# A nanobody against an Acetobacter twin-arginine translocation pathway signal protein

A phenylalanine on a loop, flanked by acidic helices, marked the site where a nanobody met its target, the twin-arginine translocation pathway signal protein from Acetobacter.

Target: MRSINRRDAFTALGATALAGIAAAGFAKPETQTAAPVAKPEGHSPIIKARDDYFSARADIERIRGEPAAVPSHPDHADYEKRNLTACEKMWNSVGFLAHTAAKNLHDLKAKADVANLEFPEYCDAFVMDASSDEVQLAISVIADLVRLCPPVALDGYKKPSSLFS

Starting nanobody: ELQLVESGGGLVQAGGSLTVSCAASGSISSLFVMGWSRQAPGKERELVAEINRYGATNYADTVKGRFTISRDNAKNTLYLQMNSLKPEDTAMYYCAASPDRPLRLSEYSYWGQGTQVTVSG

A model of the two together, with the target as the first chain:
């Protein structure tokens, strides 16, 4: 069936964009990779969207491994419905996060956790553009950070933390 | 259940132009990427062009500058405008779509049955 990897067929275009974005100062994710063990007190819409995103992403990975993912399988139609539902949940979550301002640093962290996965993956596949939710989410995280975190006073500050000064 | 139906294939002379279309049975606005692949007799299937839901595109080097992919979410239709056609472009053209970013050709979730394009001369 397949003769070429889609990524290989278009990699020259996507790789150039990814390398350029990486060189432009987008750091790799922090080593903290999992959501906190316990959710913060509430039911923040931003926290829910982050949780929906990661739940959907895990579902997509699991569903792709099912025998029904093969088109000739008798349950393939059910697989297609479940896969589409999970993908819609994932993209709806990204879109919501991209267009919803964080009101506190806890929400900002949740948006950043999603951006840290989606922004590099998008730029690996396509030339970066301002119309995509993946790029807009990264921009929104930066804007929220600037708004929520006033200038740091450097008096008495000798060593940077892990934040890469 | 999304179904993809290609149309617009046919016989065209070298140097000519042709547009093929792919009609979707449902909304395409939630699909991350749609694309065209082609398979000539005795050859492996190859990706020709793709467009994501934001309008960003990728083209195979063999068609770049001659083919234009576009997507109309209101009509749930994908297009491939093919200009300056060559006999080497003769193939069955397949519409494909995926609700997420496929890393390989085999990860496109939906496929049409294809439309034949034959370039003579």
């Amino acid at each position: 069936m397949r003769s070429i990897n889609r990524r290989d067929a278009f990699t020259a275009l996507g790789a150039t964009a990814l390398a350029g974005i990486a060189a432009a100062g987008f750091a790799k994710p922090e080593t903290q990779t999992a959501a906190p063990v316990a959710k913060p007190e509430g039911h923040s819409p931003i926290i829910k969207a982050r949780d929906d995103y990661f739940s959907a992403r895990a579902d997509i990975e699991r569903i792709r491994g099912e025998p029904a993912a093969v088109p000739s399988h008798p349950d393939h139609a059910d697989y297609e419905k479940r896969n589409l539902t999970a993908c819609e949940k994932m993209w709806n979550s990204v879109g919501f996060l991209a267009h919803t301002a964080a009101k506190n640093l806890h929400d900002l962290k949740a948006k950043a956790d999603v951006a840290n996965l989606e922004f590099p993956e998008y730029c690996d596949a396509f030339v970066m553009d301002a119309s995509s939710d993946e790029v807009q989410l990264a921009i929104s995280v930066i804007a929220d950070l600037v708004r929520l975190c006033p200038p740091v006073a450097l008096d008495g500050y000798k060593k940077p933390s892990s934040l890469f000064s | 259940e999304l179904q993809l139906v290609e149309s617009g294939g046919g016989l065209v002379q070298a140097g000519g132009s042709l547009t093929v279309s792919c009609a979707a049975s449902g909304s395409i606005s939630s699909l991350f990427v749609m694309g065209w692949s082609r398979q000539a007799p005795g050859k492996e299937r190859e990706l020709v062009a793709e467009i994501n839901r934001y309008g960003a595109t990728n083209y195979a080097d063999t068609v770049k500058g001659r083919f234009t992919i576009s997507r109309d979410n209101a009509k749930n239709t994908l297009y491939l405008q093919m200009n300056s056609l060559k006999p080497e472009d003769t193939a069955m053209y397949y519409c494909a779509a995926s609700p997420d970013r496929p890393l390989r050709l085999s990860e496109y979730s939906y496929w049409g049955q294809g439309t034949q394009v034959t370039v003579s001369g």

All structures and outcomes here were computed, and none was tested experimentally. Numbering runs sequentially along each chain, without an antibody scheme. Each mutant was made from the running best and compared with it, and its changes were kept only where stated.

## Glu50→Asn

With Glu50→Asn in CDR2, the nanobody was predicted to bind worse. Glu50 had formed a salt bridge with target Arg6 and rested against target Phe126. The shorter, neutral asparagine gave no reliable pose, leaving the cause uncertain.

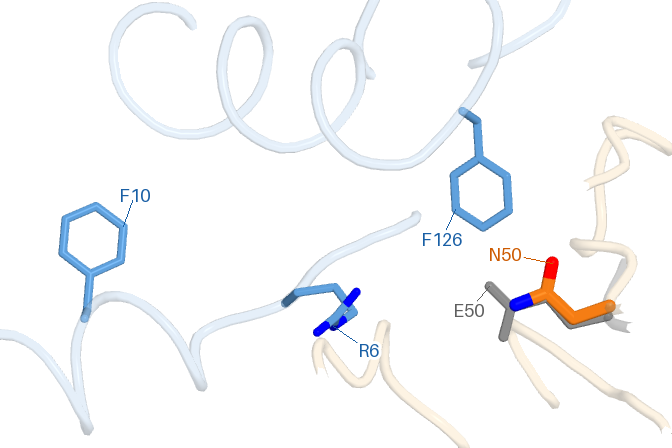
Glu50→Asn near target Arg6 and Phe126, with the old side chain gray, the new one orange and target residues blue. The close-ups each come from a single predicted structure, whose polar contacts are dashed; the text follows the consensus of the predictions, so the two can differ.

## Glu50→Leu + Leu105→Val

Glu50→Leu + Leu105→Val left predicted binding about the same. Leu50 gave up the salt bridge and only grazed target Ala125 and Phe126, while position 105 in CDR3 made no lasting contact in either form. The pose shifted, bringing binder Val33 onto target Phe126, which may have helped offset the losses.

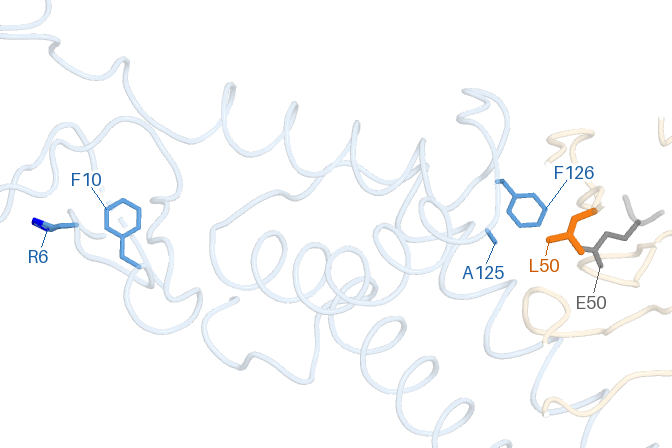
Glu50→Leu near target Arg6, Ala125 and Phe126.

## Glu50→Gln + Tyr54→Phe

The modelled interface improved with Glu50→Gln + Tyr54→Phe, and this CDR2 mutant became the running best. Gln50 stayed against target Phe126 and traded the salt bridge for a hydrogen bond to the backbone of target Ala125. Phe54, lacking a hydroxyl, lost hydrogen bonds to target Asp133 and Glu134, but its backbone bonded to target Ser131. In the shifted pose, binder Asn52 switched its hydrogen bond from target Tyr122 to Ser132. Neither change could be credited alone.

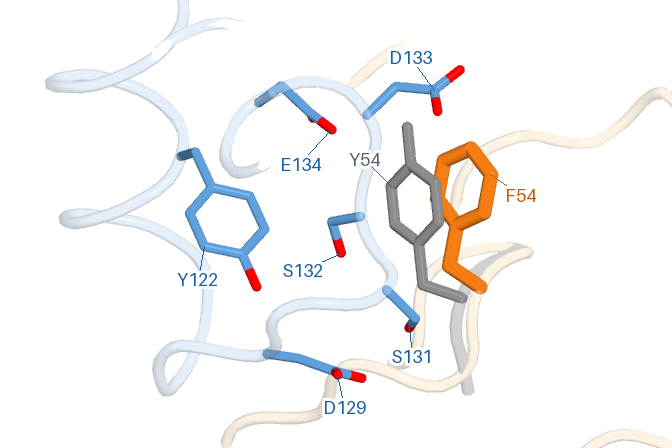
Tyr54→Phe near target Ser131, Ser132, Asp133 and Glu134.

## Asn52→Ser + Phe54→His

Asn52→Ser + Phe54→His brought a large predicted loss. His54 preserved most of the phenylalanine's contacts, whereas Ser52 still touched target Phe126 but no longer bonded to target Ser132. Serine may have been too short, although the histidine could also have contributed.

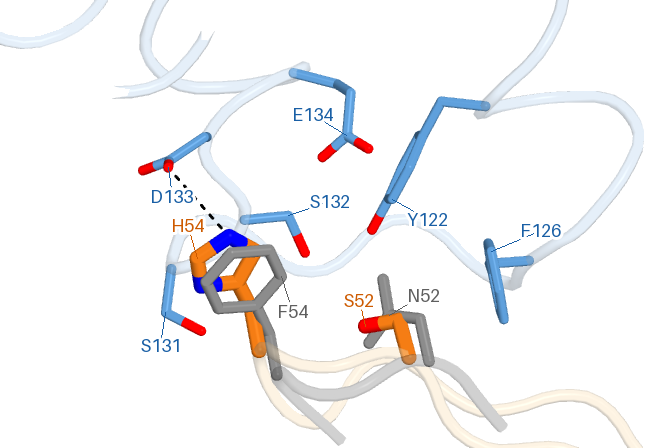
Asn52→Ser + Phe54→His near target Phe126, Ser131 and Ser132.

## Ser98→Asp

Ser98→Asp in CDR3 gave a predicted gain and was carried forward. Neither residue touched the target consistently, but nearby binder Asp100 exchanged its salt bridge with target Arg64 for bridges with target Arg6 and Arg57. The benefit was probably indirect, perhaps through the loop's shape or charge.

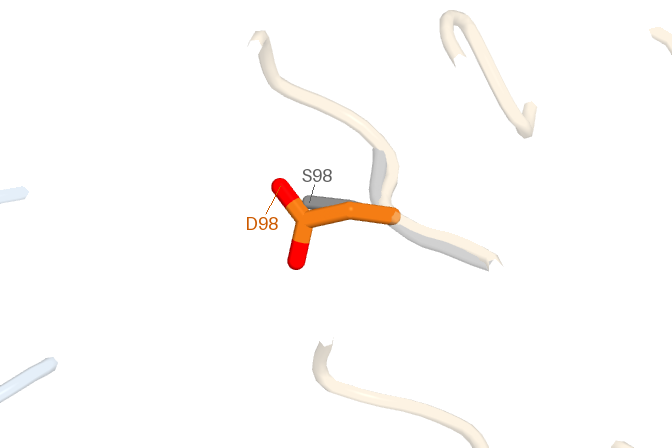
Ser98→Asp, with no target residue near enough to draw.

## Asn52→Thr

The modelled interface deteriorated sharply with Asn52→Thr. Like serine, threonine kept contact with target Phe126 and lost the bond to target Ser132. The pose moved, and binder Gln50 and Phe54 lost their hydrogen bonds too. This single change suggested that the asparagine amide held CDR2 in register with the target loop.

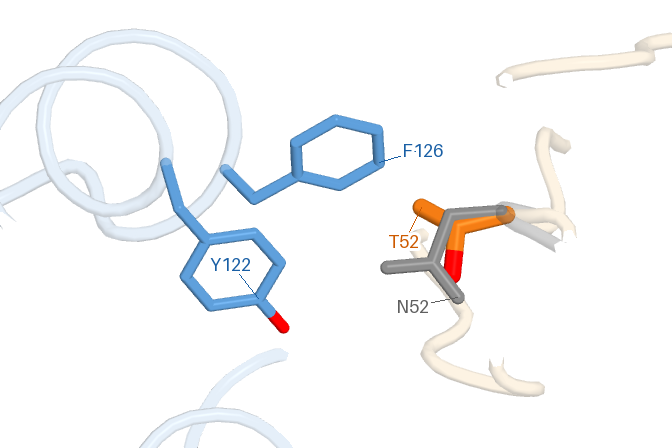
Asn52→Thr near target Tyr122 and Phe126, with the old binder laid onto the new pose.

## Val33→Phe + Leu103→Tyr

The Val33→Phe + Leu103→Tyr mutant was predicted to bind far worse. In CDR1, Phe33 reached target Trp91 as well as Phe126. In CDR3, Leu103 had lain against target Asn5, Arg6 and Glu121, whereas tyrosine only brushed target Glu121 and Ala125. The added bulk may have forced the accompanying shift in pose.

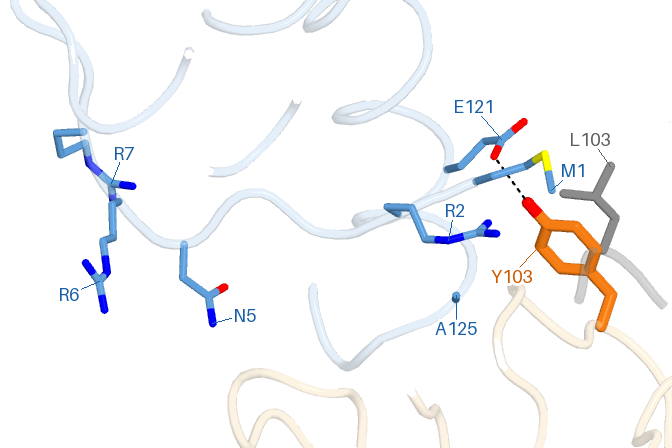
Leu103→Tyr near target Asn5, Arg6, Glu121 and Ala125.

## Phe32→Pro + Ala56→His

Phe32→Pro + Ala56→His produced a large predicted loss. Phe32 in CDR1 had leaned on target Trp91, and Ala56 in CDR2 had nestled among target Tyr122, Phe126 and Asp129. No dependable pose remained. Losing the aromatic contact, constraining the backbone with proline or crowding the alanine's niche could each have been responsible.

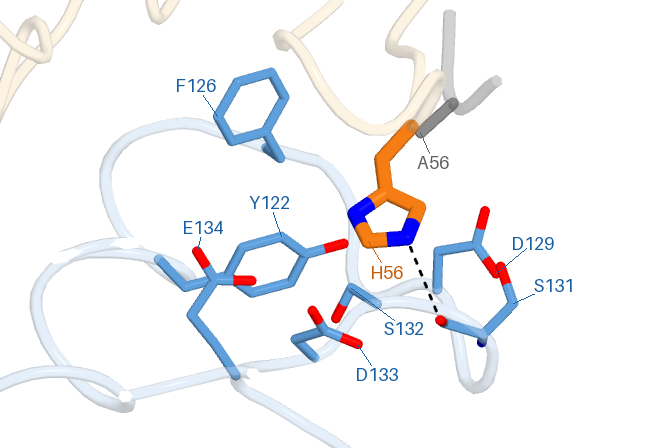
Ala56→His near target Tyr122, Phe126 and Asp129.

## Phe54→Asp + Ala56→Gly

After Phe54→Asp + Ala56→Gly, the modelled interface deteriorated. Asp54 put a negative charge beside target Asp133 and Glu134, and Gly56 gave up the methyl group's packing. Each gained a hydrogen bond, but repulsion and lost packing probably outweighed these.

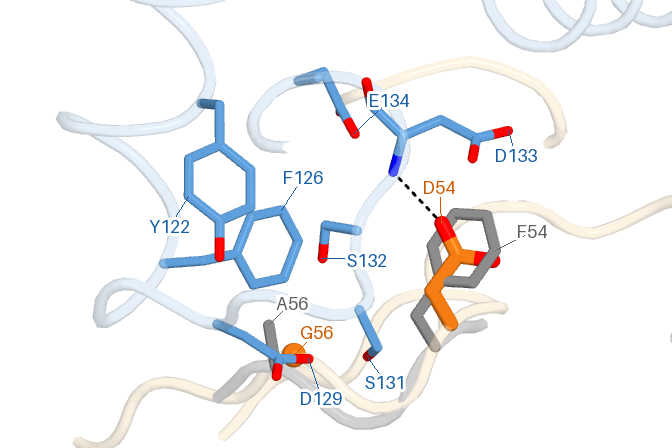
Phe54→Asp + Ala56→Gly near target Phe126, Asp129, Asp133 and Glu134.

## Ala56→Phe

With Ala56→Phe alone, the nanobody was predicted to bind far worse. It could no longer be placed with confidence, suggesting that the space among target Tyr122, Phe126 and Asp129 admitted a methyl group but not a ring.

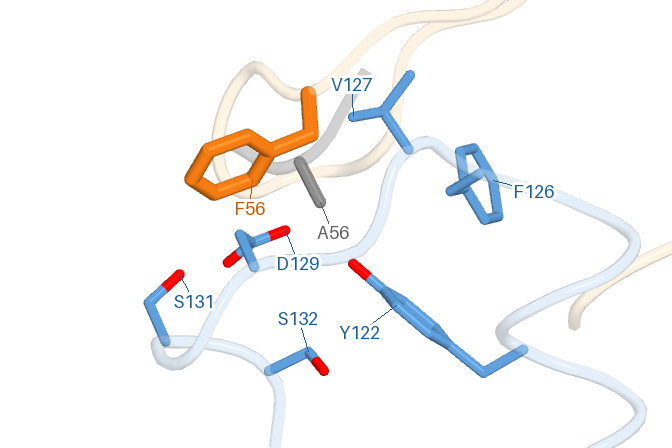
Ala56→Phe near target Tyr122, Phe126 and Asp129.

## Arg104→Gly

Arg104→Gly in CDR3 caused a large predicted loss. Neither residue had a steady target partner, and only the packing of binder Asn58 against target Phe126 disappeared. The contacts did not explain so large an effect, though glycine may have loosened the loop.

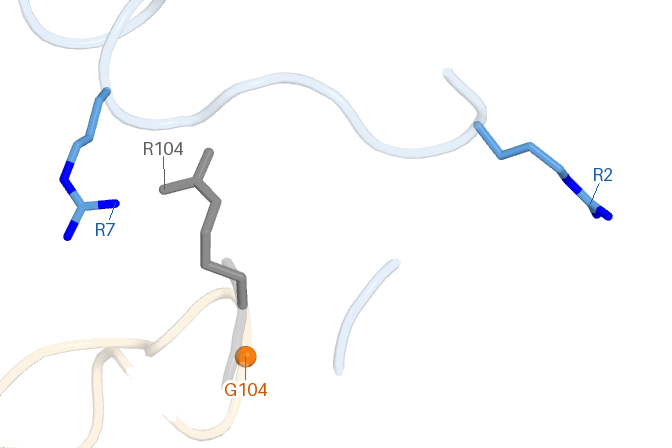
Arg104→Gly with target Arg2 and Arg7.

## Pro99→Tyr + Arg101→His

With Pro99→Tyr + Arg101→His in CDR3, the modelled interface deteriorated greatly. Tyr99 retained proline's contacts with target Leu84, Cys87 and Trp91. Arg101 had formed salt bridges with target Glu118, Glu121 and Glu134, but in the shifted pose histidine merely skimmed target Trp91. Removing a long cation from this acidic cluster was the likelier cause, though it was not tested alone.

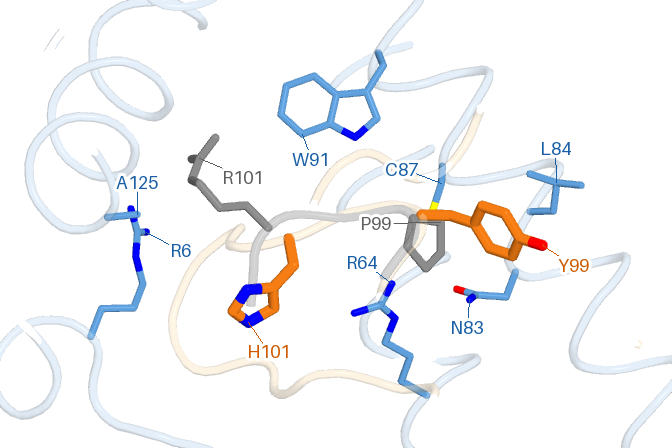
Pro99→Tyr + Arg101→His near target Leu84, Cys87, Trp91 and Ala125.

## Tyr110→Arg

Tyr110→Arg, at the end of CDR3, led to a predicted loss. A salt bridge to target Glu80 replaced the ring's packing against that residue. Charge pairs must compete with water, and this one was apparently worth less than the aromatic contact.

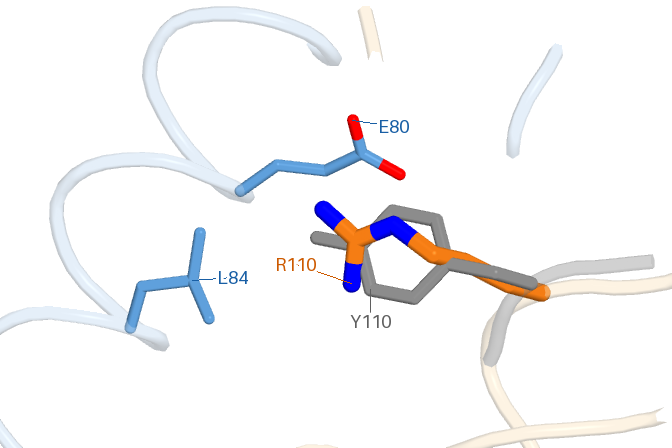
Tyr110→Arg near target Glu80 and Leu84.

## Phe32→Tyr + Leu103→Lys

The Phe32→Tyr + Leu103→Lys mutant was predicted to bind better and became the running best. Tyr32 kept its ring against target Trp91, added contact with target Phe126 and hydrogen-bonded to target Glu134. Lys103 left target Asn5 and Arg6 and formed a salt bridge with target Glu121. Both changes supplied partners for the acidic cluster, so either could have carried the gain.

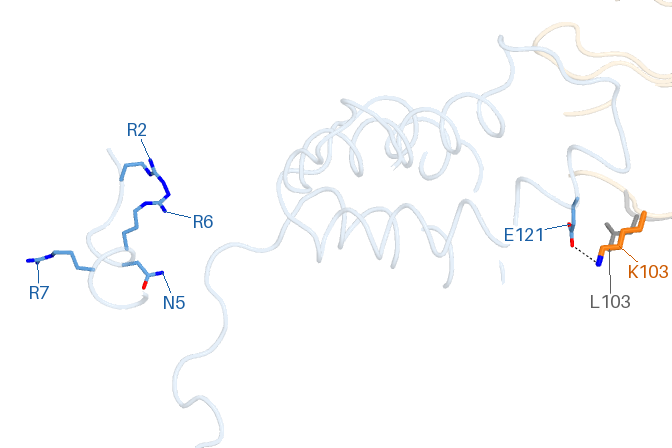
Leu103→Lys near target Asn5, Arg6 and Glu121.

## Tyr32→Ser + Asn58→Phe

For Tyr32→Ser + Asn58→Phe, the predicted loss was large. Ser32 touched target Trp91 but no longer reached target Phe126 or Glu134. In CDR2, Phe58 forfeited asparagine's hydrogen bond to the backbone of target Ala125 and hardly met target Phe126. Both sets of lost contacts plausibly mattered.

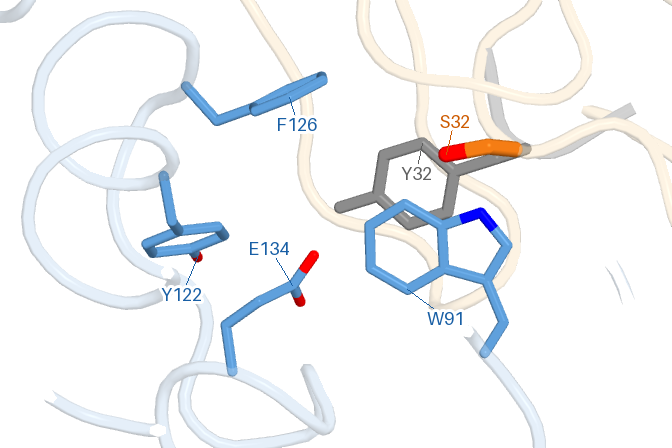
Tyr32→Ser near target Trp91, Phe126 and Glu134.

## Gln50→Ser + Ala56→Lys

With Gln50→Ser + Ala56→Lys, the modelled interface deteriorated severely. No trustworthy pose emerged. Serine may have fallen short of target Ala125, which glutamine had bonded, and lysine probably overfilled the alanine's niche, as histidine and phenylalanine seemed to.

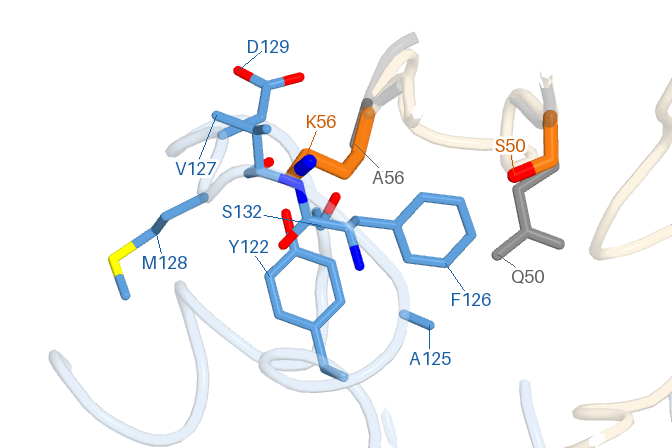
Gln50→Ser + Ala56→Lys, laid onto the earlier design's pose, near target Ala125, Phe126 and Asp129.

## Pro99→Leu + Asp100→Glu

The Pro99→Leu + Asp100→Glu mutant was predicted to bind worse. Leu99 kept proline's contacts and added target Asn83, while the longer Glu100 paired with target Arg64 instead of Arg57. Binder Leu2 and Tyr110 lost contacts with target Glu80, and binder Arg101 lost its bond to the backbone of target Glu118. These losses may have outweighed the local additions.

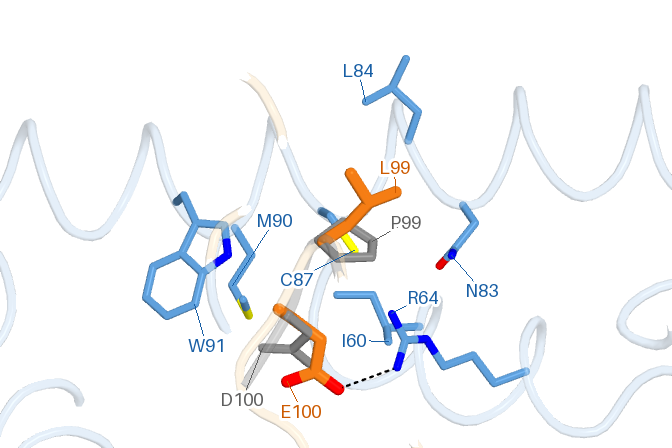
Pro99→Leu + Asp100→Glu near target Arg64, Asn83, Leu84 and Trp91.

## The resulting nanobody

The overall best carried Phe32→Tyr + Glu50→Gln + Tyr54→Phe + Ser98→Asp + Leu103→Lys. It was predicted to bind far better than the start, with a confidently modelled interface.

Final sequence: ELQLVESGGGLVQAGGSLTVSCAASGSISSLYVMGWSRQAPGKERELVAQINRFGATNYADTVKGRFTISRDNAKNTLYLQMNSLKPEDTAMYYCAADPDRPKRLSEYSYWGQGTQVTVSG

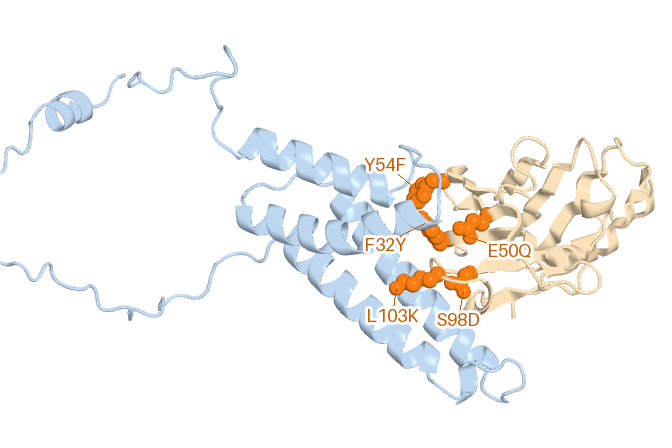
The whole complex, with the target pale blue, the binder pale orange and side chains that differ from the start as orange spheres.

The predictions favored a binder that surrounded target Phe126 and hydrogen-bonded to the chain around it. Amide side chains at binder positions 50, 52 and 58 supplied those bonds, alongside phenylalanine at 54 and a small alanine at 56. The target's acidic cluster of Glu118, Glu121 and Glu134 was best met by the long cations Arg101 and Lys103 and the hydroxyl of Tyr32. Farther along, binder Pro99 lay against target Leu84 and Cys87, Asp100 paired with target Arg57, and the ring of Tyr110 covered target Glu80. Binder Asp98 and Arg104 were favored even without steady contacts.

The predictions disfavored bulk at binder position 56, short hydroxyl side chains at 52, glycine at 104 and arginine at 110. Less certainly, because the changes came in pairs, they also argued against an acid at 54, large rings at 33, 58 and 103, and giving up the ring at 32 or the arginine at 101.